# Mutating a nanobody against a YCII-related domain-containing protein

Target, a YCII-related domain-containing protein from Pseudomonadota: MPWMVETYDKFDCAELRNRIRPAHLDYLEAHKGILLACGAKIDDEGKTASGGLYLLDLETREDAQSFIEQDPFYQEGLFARVFVTRWRKAYLNGFNTLNED

Starting nanobody binder, numbered sequentially rather than by an antibody scheme: EVQLVESGGGLVQAGGSLRLSCAASGFTVGTSPLTWYRQAPGKEREWVAAIYPSGSTLYADSVKGRFTISRDNSKNTVYLQMNSLKPEDTAVYYCNVLIPVSRGRLKNYWGQGTQVTVSS

Modelled complex:
Amino acid sequence: MPWMVETYDKFDCAELRNRIRPAHLDYLEAHKGILLACGAKIDDEGKTASGGLYLLDLETREDAQSFIEQDPFYQEGLFARVFVTRWRKAYLNGFNTLNED
Amino acid sequence: EVQLVESGGGLVQAGGSLRLSCAASGFTVGTSPLTWYRQAPGKEREWVAAIYPSGSTLYADSVKGRFTISRDNSKNTVYLQMNSLKPEDTAVYYCNVLIPVSRGRLKNYWGQGTQVTVSS
């Protein structure tokens, strides 16, 4: 049963985000098997990130919380807020997933 | 079974050095991030340093420039070299990995910890 993690960066932390991003990408790659989707929330010009969205194929809130707490962005204090919410998969990559067991 | 065993702790004078080891069995070091944490009496556990599969490293601000994390894949071991130690570094040091154990499940594995005591 998937979990959604939504994060919000602290103000004026673009330099911090850029410095940590290589480690963050390594972390994501190491755990790609549980990522249904993951990406940065960016402005309309596509230039500045302000947070992230993670769709995690994990069974429990505790596993989702453990995952985000070990993200390099979290560990370096980039996030002002983190929300972990149970998510129901309806469509993924254009496929209807409502009948999946 | 995944196991992590820390060693190398001890009593040291301020300004001294110690090297901690985290020996792994049941998984291959270098396939997952490995993190060092520490916990002083009466305080919450604090992350210290991490090494990622690519070899990238990350450090808490309180230890940058003094601590170095490294990996020896042939020995399946991660090290934490601690230089210029301060009394504030006194804690039990733990290594940790977060590993998929089945579809939809992650598990944290912790070692038993190794005590580091820095006297003034």

All structures and outcomes here are computed predictions, not measurements.

## Candidate 1

Problem: What do lysine in place of Tyr52 and histidine in place of Leu98 do to the binder's predicted affinity?

Solution: They lower it sharply, so the starting design remains the reference, the best design so far. In it, CDR2's Tyr52 rests against target Ala23, Asp26, Tyr27 and Pro72, while CDR3's Leu98 meets target His31, Ser66 and Gln70. The candidate has no reliable modelled pose. Losing an aromatic ring or an oily side chain could each be responsible.

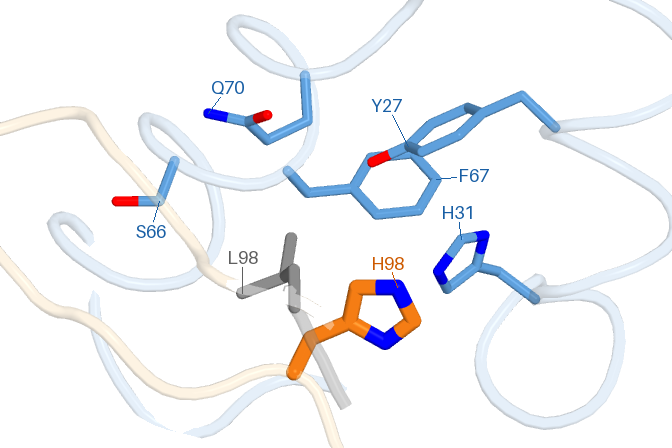
Histidine (orange) in place of binder Leu98 (gray), with target Tyr27, His31, Ser66, Phe67 and Gln70 (blue). In every panel, a dashed line is a polar contact in that particular model; the description keeps to bonds found in a majority of the models.

## Candidate 2

Problem: Say whether histidine in place of Tyr59 and glutamine in place of Asn96 raise predicted binding.

Solution: They don't; predicted binding is flat, and the reference stays. Either residue at CDR2 position 59 only grazes target Glu76. In CDR3, glutamine preserves the asparagine's hydrogen bond to target Gln70, so the longer amide seems to do the same job.

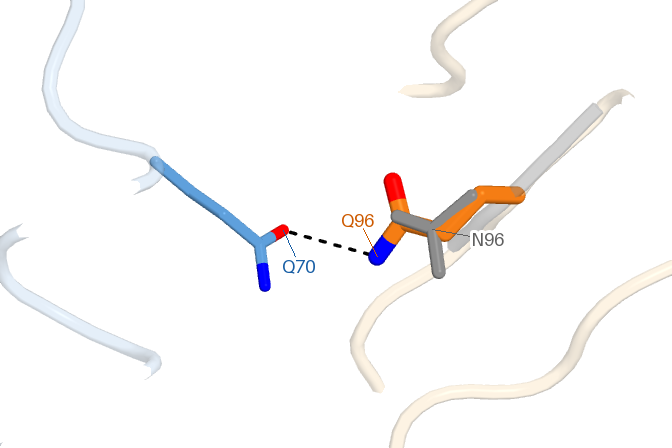
Glutamine in place of binder Asn96, with target Gln70.

## Candidate 3

Problem: With valine in place of Pro53 and serine in place of Leu106, is modelled binding tightened or loosened?

Solution: Greatly loosened, by the look of it, and both mutations are dropped. In the reference, CDR2's Pro53 touches target Ala30, and CDR3's Leu106 lies against target Leu58 and Phe67. The candidate cannot be placed with confidence. Serine is probably too small and polar for that hydrophobic patch, though losing the rigid proline may also matter.

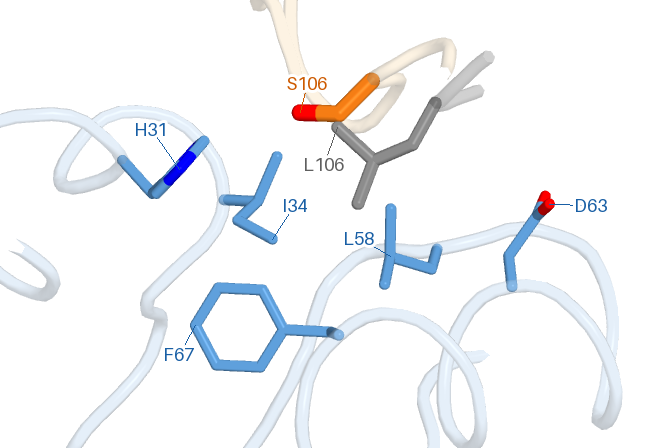
Serine in place of binder Leu106, with target His31, Ile34, Leu58, Asp63 and Phe67.

## Candidate 4

Problem: Is the candidate with phenylalanine in place of Leu58 and proline in place of Gly104 predicted to improve on the reference?

Solution: No, it is a large step backward and is discarded. The binder's Leu58, in CDR2, normally contacts target Pro72 and Glu76, while its Gly104, in CDR3, forms a backbone-to-backbone hydrogen bond with target Glu59. No dependable pose emerges. Proline lacks an amide hydrogen and restricts the backbone, which could disrupt that pairing; the bulkier phenylalanine is another suspect.

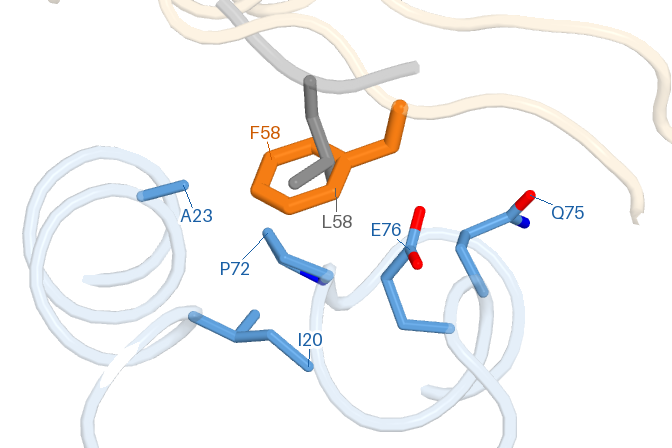
Phenylalanine in place of binder Leu58, with target Ile20, Ala23, Pro72, Gln75 and Glu76.

## Candidate 5

Problem: Could histidine in place of Thr35 give the binder a tighter predicted hold?

Solution: Yes, the predicted hold is tighter, and this becomes the reference. The CDR1 threonine hardly reaches target Gln70 and Gln75, whereas histidine presses against Gln70 and hydrogen-bonds to Gln75. The binder's framework Tyr37 also gains a hydrogen bond to target Gln70. A larger, polar ring apparently bridges a gap that threonine leaves open.

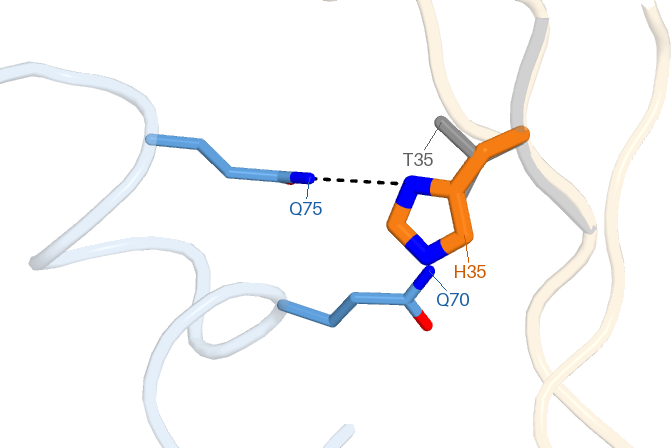
Histidine in place of binder Thr35, with target Gln70 and Gln75.

## Candidate 6

Problem: Do phenylalanine in place of Pro53 and valine in place of Arg105 compromise, match or improve predicted binding?

Solution: They compromise it severely in the model, so neither is kept. Phenylalanine trades the proline's contact with target Ala30 for one with Asp26. In CDR3, valine still touches target Glu59 but loses the arginine's salt bridge to Asp63. Removing a positive charge from this acidic surface is a plausible cost, but the two effects cannot be separated.

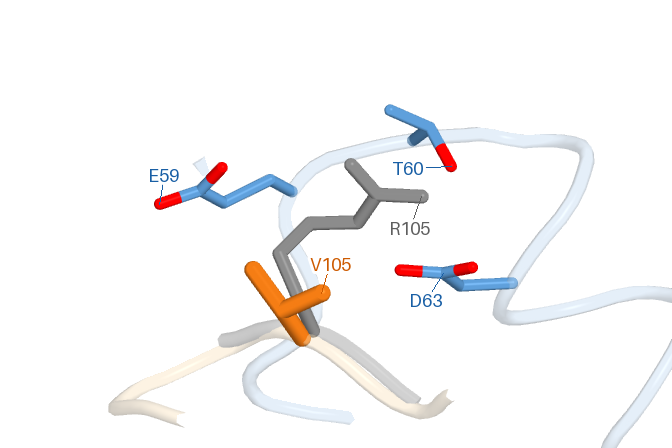
Valine in place of binder Arg105, with target Glu59, Thr60 and Asp63.

## Candidate 7

Problem: What do tyrosine in place of His35 and arginine in place of Pro100 do to predicted affinity?

Solution: They raise it, and both enter the reference. Tyrosine gives up the histidine's hydrogen bond to target Gln75, but lies against both Gln70 and Gln75 and bonds to the Gln70 backbone. In CDR3, Pro100 has no lasting contact, whereas the long arginine reaches target Gly33 and Ile34. Either mutation, or both, could supply the gain.

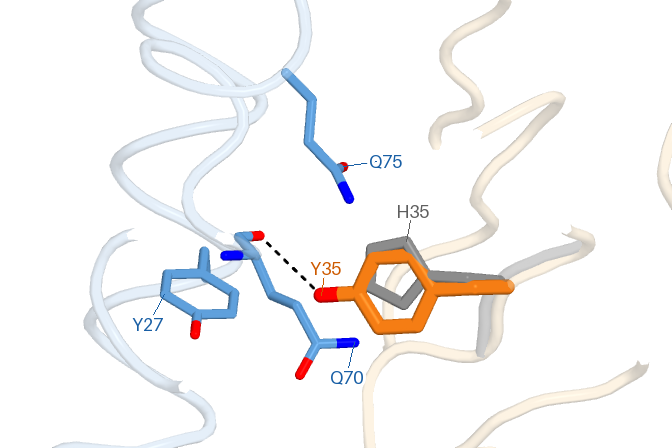
Tyrosine in place of binder His35, with target Tyr27, Gln70 and Gln75.

## Candidate 8

Problem: Say whether glutamine in place of Tyr35 and phenylalanine in place of Leu58 raise predicted binding.

Solution: They don't; they lower it steeply, and the reference stands. Glutamine hydrogen-bonds to target Gln70 but loses the ring's snug fit against Gln70 and Gln75. Phenylalanine keeps the leucine's contacts with target Ile20 and Glu76 while exchanging Pro72 for Ala23. It has now appeared in two large predicted losses, though never alone.

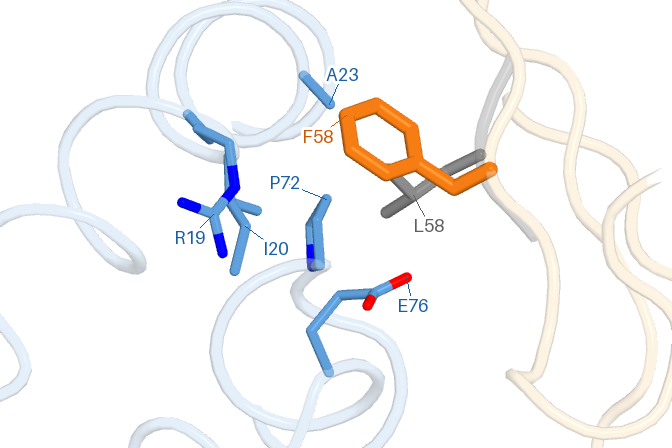
Phenylalanine in place of binder Leu58, with target Arg19, Ile20, Ala23, Pro72 and Glu76.

## Candidate 9

Problem: With threonine in place of Tyr35 and arginine in place of Gly104, is modelled binding tightened or loosened?

Solution: Seemingly neither, so the reference is unchanged. Threonine again only brushes target Gln70 and Gln75. Arginine retains the glycine's backbone pairing with target Glu59, and adds a salt bridge to Asp57, hydrogen bonds to the Met1 and Leu58 backbones, and side-chain contact along that target loop. A gain at position 104 may be cancelling a loss at 35.

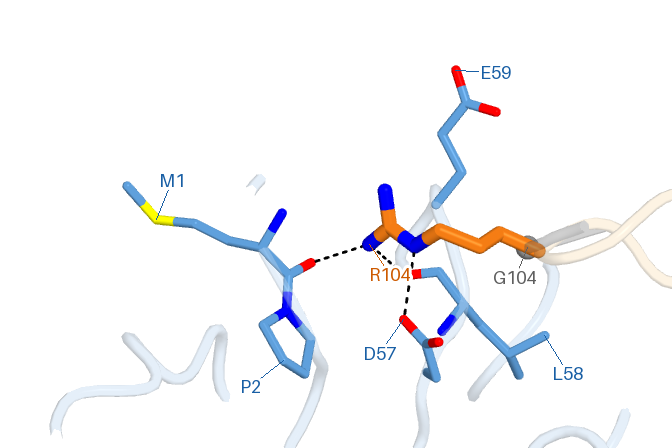
Arginine in place of binder Gly104, with target Met1, Pro2, Asp57, Leu58 and Glu59.

## Candidate 10

Problem: Is the candidate with glutamine in place of Leu58 predicted to improve on the reference?

Solution: No, it is roughly equal, and leucine stays. Glutamine gives up contacts with target Ile20, Pro72 and Glu76 and touches Ala23 instead. The contacts do not explain why this costs so little, but the binder apparently does not require a hydrophobic residue here.

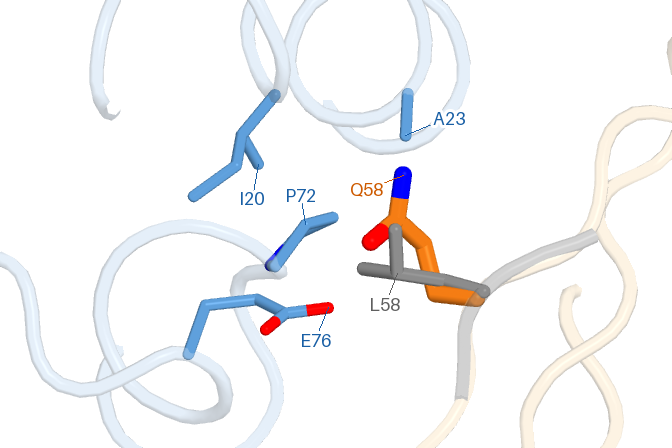
Glutamine in place of binder Leu58, with target Ile20, Ala23, Pro72 and Glu76.

## Candidate 11

Problem: Could serine in place of Gly104 and phenylalanine in place of Leu106 give a tighter predicted hold?

Solution: No, the predicted hold is far looser, and both are dropped. Serine preserves the backbone bond to target Glu59 and touches target Leu58. Phenylalanine adds target His31 and Ile34 to the leucine's hydrophobic partners, but the backbone hydrogen bond to Asp63 disappears, as does binder Leu98's contact with target His31. The ring may crowd the site, although serine's share is unknown.

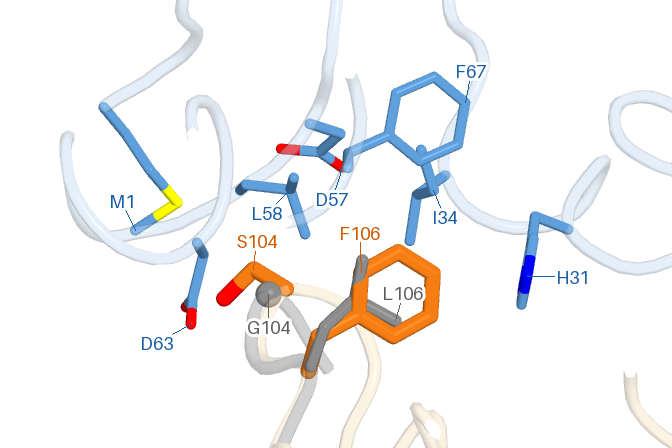
Phenylalanine in place of binder Leu106 and serine in place of Gly104, with target Met1, His31, Ile34, Asp57, Leu58, Asp63 and Phe67.

## Candidate 12

Problem: Do lysine in place of Asn96 and histidine in place of Gly104 compromise, match or improve predicted binding?

Solution: They compromise it heavily in the model, leaving the reference as it is. Histidine keeps the backbone pairing with target Glu59 and adds a hydrogen bond to Asp57. Lysine still bonds to target Gln70, but binder Tyr35 and Tyr37 both lose their hydrogen bonds to that residue. The long, charged lysine may disturb this cluster, though it is not tested alone.

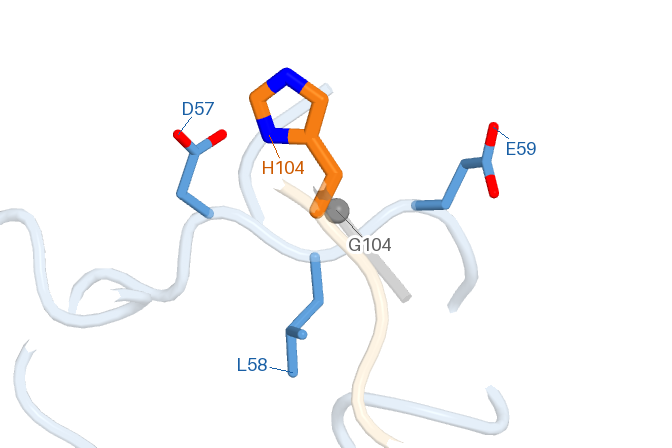
Histidine in place of binder Gly104, with target Asp57, Leu58 and Glu59.

## Candidate 13

Problem: What do asparagine in place of Ser56 and arginine in place of Gly104 do to predicted affinity?

Solution: They raise it, and the pair is carried forward. In CDR2, asparagine maintains the serine's hydrogen bond to target Asp26. Arginine again adds a salt bridge to target Asp57 and bonds to the target's Met1 and Leu58 backbones, this time with binder Tyr35 present. Its fit to the acidic loop is the likelier source of the gain, but asparagine may contribute.

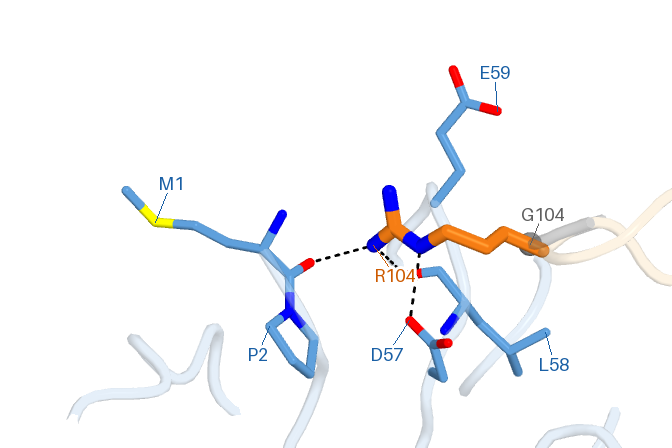
Arginine in place of binder Gly104, with target Met1, Pro2, Asp57, Leu58 and Glu59.

## Candidate 14

Problem: Say whether lysine in place of Arg104 raises predicted binding.

Solution: It doesn't; predicted binding is level, and arginine remains. Lysine keeps the salt bridge to target Asp57 and the backbone pairing with Glu59, but not the hydrogen bonds to target Met1 and Leu58. Those extra bonds therefore seem dispensable.

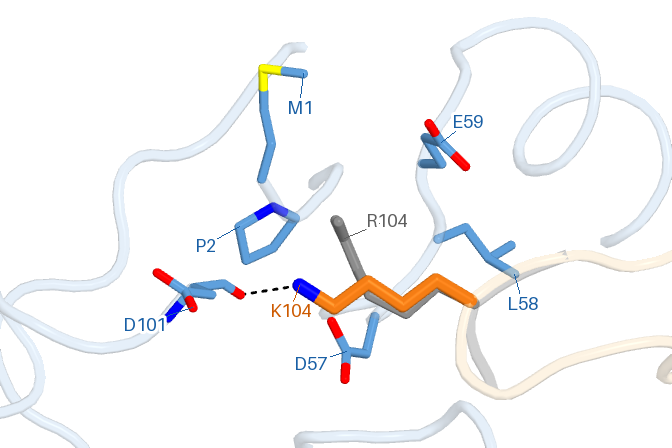
Lysine in place of binder Arg104, with target Met1, Pro2, Asp57, Leu58, Glu59 and Asp101.

## Candidate 15

Problem: With alanine in place of Ser54 and aspartate in place of Asn56, is modelled binding tightened or loosened?

Solution: Neither, it appears, so the reference holds. Both CDR2 positions still hydrogen-bond to target Asp26, now through their backbones. Aspartate brings a negative charge close to Asp26, but also rests against it and target Ala23, while binder Pro33 and Pro53 gain contacts with target His31 and Ala30, respectively. This added contact may offset the repulsion.

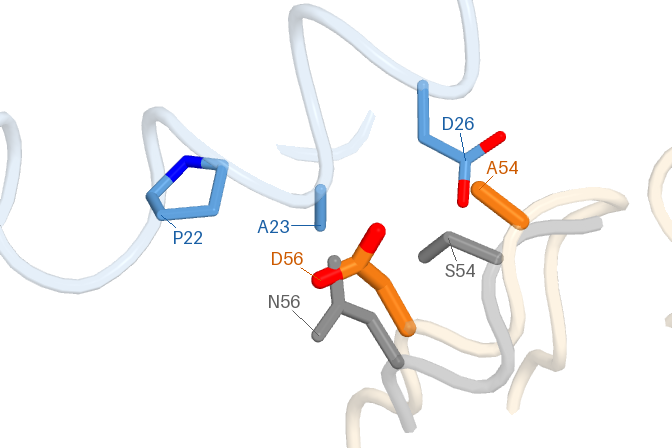
Aspartate in place of binder Asn56 and alanine in place of Ser54, with target Pro22, Ala23 and Asp26.

## Candidate 16

Problem: Is the candidate with methionine in place of Ser32 and glutamine in place of Ser54 predicted to improve on the reference?

Solution: Yes, it is an improvement and becomes the new reference. In CDR1, methionine skims target Ala30 and His31, where serine has no consistent contact. Glutamine lies against target Asp26 and bonds to it through the backbone. Binder Pro53 and Asn56 also settle onto target Pro22, Ala23 and Ala30 between them. CDR2 seems to sit more closely on this helix, though neither mutation can take sole credit.

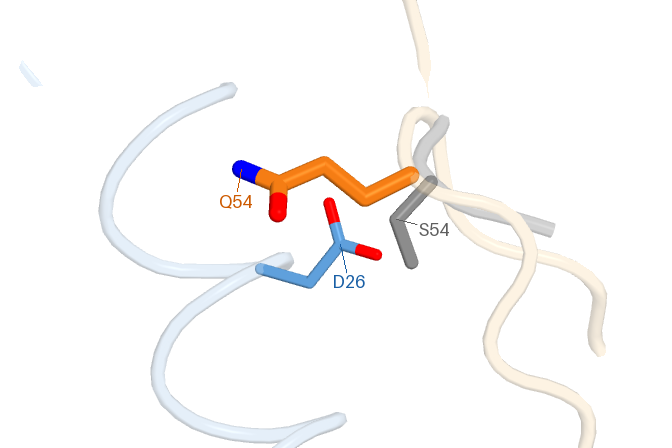
Glutamine in place of binder Ser54, with target Asp26.

## Candidate 17

Problem: Could histidine in place of Gln54 and histidine in place of Arg104 give a tighter predicted hold?

Solution: No, the predicted hold stays similar, and neither is adopted. His54 keeps the glutamine's contacts and adds a hydrogen bond to target Asp26. His104 replaces the salt bridge to target Asp57 with hydrogen bonds, and binder Arg103 loses its own bridge to that residue. Polar contact may suffice at 104, or His54 may compensate. This tolerance of His104 points further toward lysine as the trouble in candidate 12.

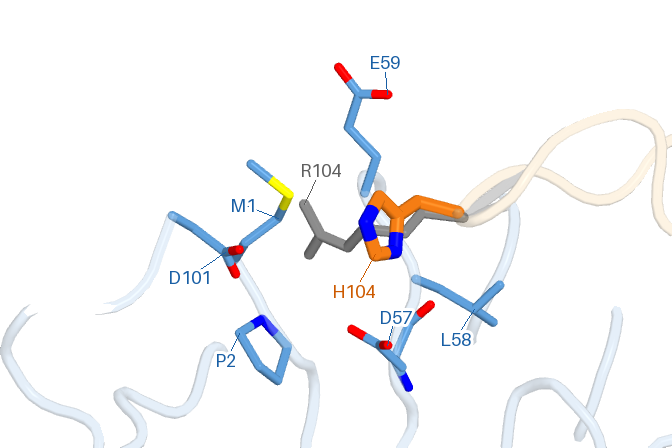
Histidine in place of binder Arg104, with target Met1, Pro2, Asp57, Leu58, Glu59 and Asp101.

## Candidate 18

Problem: Do isoleucine in place of Leu98 and valine in place of Arg104 compromise, match or improve predicted binding?

Solution: They compromise it in the model and are set aside. Valine still lies along target Asp57 to Glu59 with the backbone pairing intact, but forms no salt bridge or side-chain hydrogen bonds. Isoleucine touches the same target residues as leucine, His31, Ser66 and Gln70, yet binder Asn108 loses its hydrogen bond to target Gln70. Either mutation could be at fault.

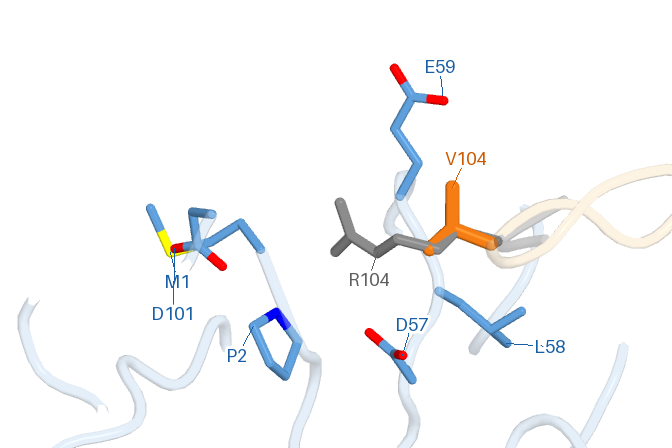
Valine in place of binder Arg104, with target Met1, Pro2, Asp57, Leu58, Glu59 and Asp101.

## Candidate 19

Problem: What does isoleucine in place of Leu98, on its own, do to predicted affinity?

Solution: It lowers it, so leucine stays. Isoleucine keeps target Ser66 and Gln70 but loses His31, and binder Asn108 again loses its bond to target Gln70. Branching nearer the backbone seems to fit less well here. This mutation could account for candidate 18's loss, leaving the cost of Val104 uncertain.

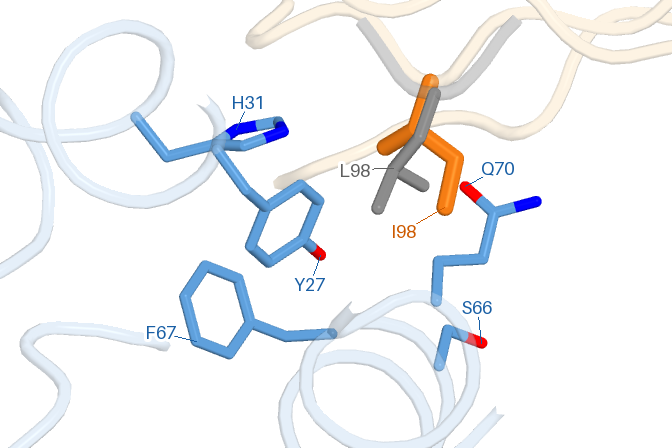
Isoleucine in place of binder Leu98, with target Tyr27, His31, Ser66, Phe67 and Gln70.

## What the predictions favor for this target

The best design overall is candidate 16: EVQLVESGGGLVQAGGSLRLSCAASGFTVGTMPLYWYRQAPGKEREWVAAIYPQGNTLYADSVKGRFTISRDNSKNTVYLQMNSLKPEDTAVYYCNVLIRVSRRRLKNYWGQGTQVTVSS

It carries Met32, Tyr35, Gln54, Asn56, Arg100 and Arg104. It is predicted to bind far better than the starting design, with a confidently modelled interface.

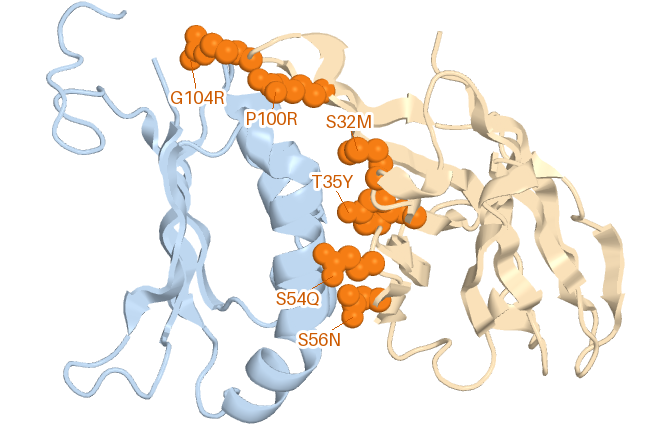
The final complex, with the target pale blue, the binder pale orange and side chains that differ from the start as orange spheres.

Around target Gln70 and Gln75, the predictions favor a hydrogen-bonding ring at binder position 35, an amide at 96 and leucine at 98. Along the target helix bearing Asp26, they favor keeping binder Tyr52 and Pro53, with hydrogen-bonding residues at 54 and 56. Binder position 58 accepts leucine or glutamine.

At the target's acidic Asp57, Glu59 and Asp63, the predictions favor arginine or lysine at binder position 104, perhaps histidine, with the backbone pairing preserved, and arginine at 105. Binder Leu106 covers target Leu58 and Phe67, while Arg100 extends the interface to target Gly33 and Ile34.

The clearest mutation to avoid is isoleucine at binder position 98. Lys52, Val53 or Phe53, Gln35, Phe58, Lys96, His98, Pro104 or Ser104, Val105, and Ser106 or Phe106 all accompany large predicted losses, but only in pairs, so each calls for caution without being individually to blame.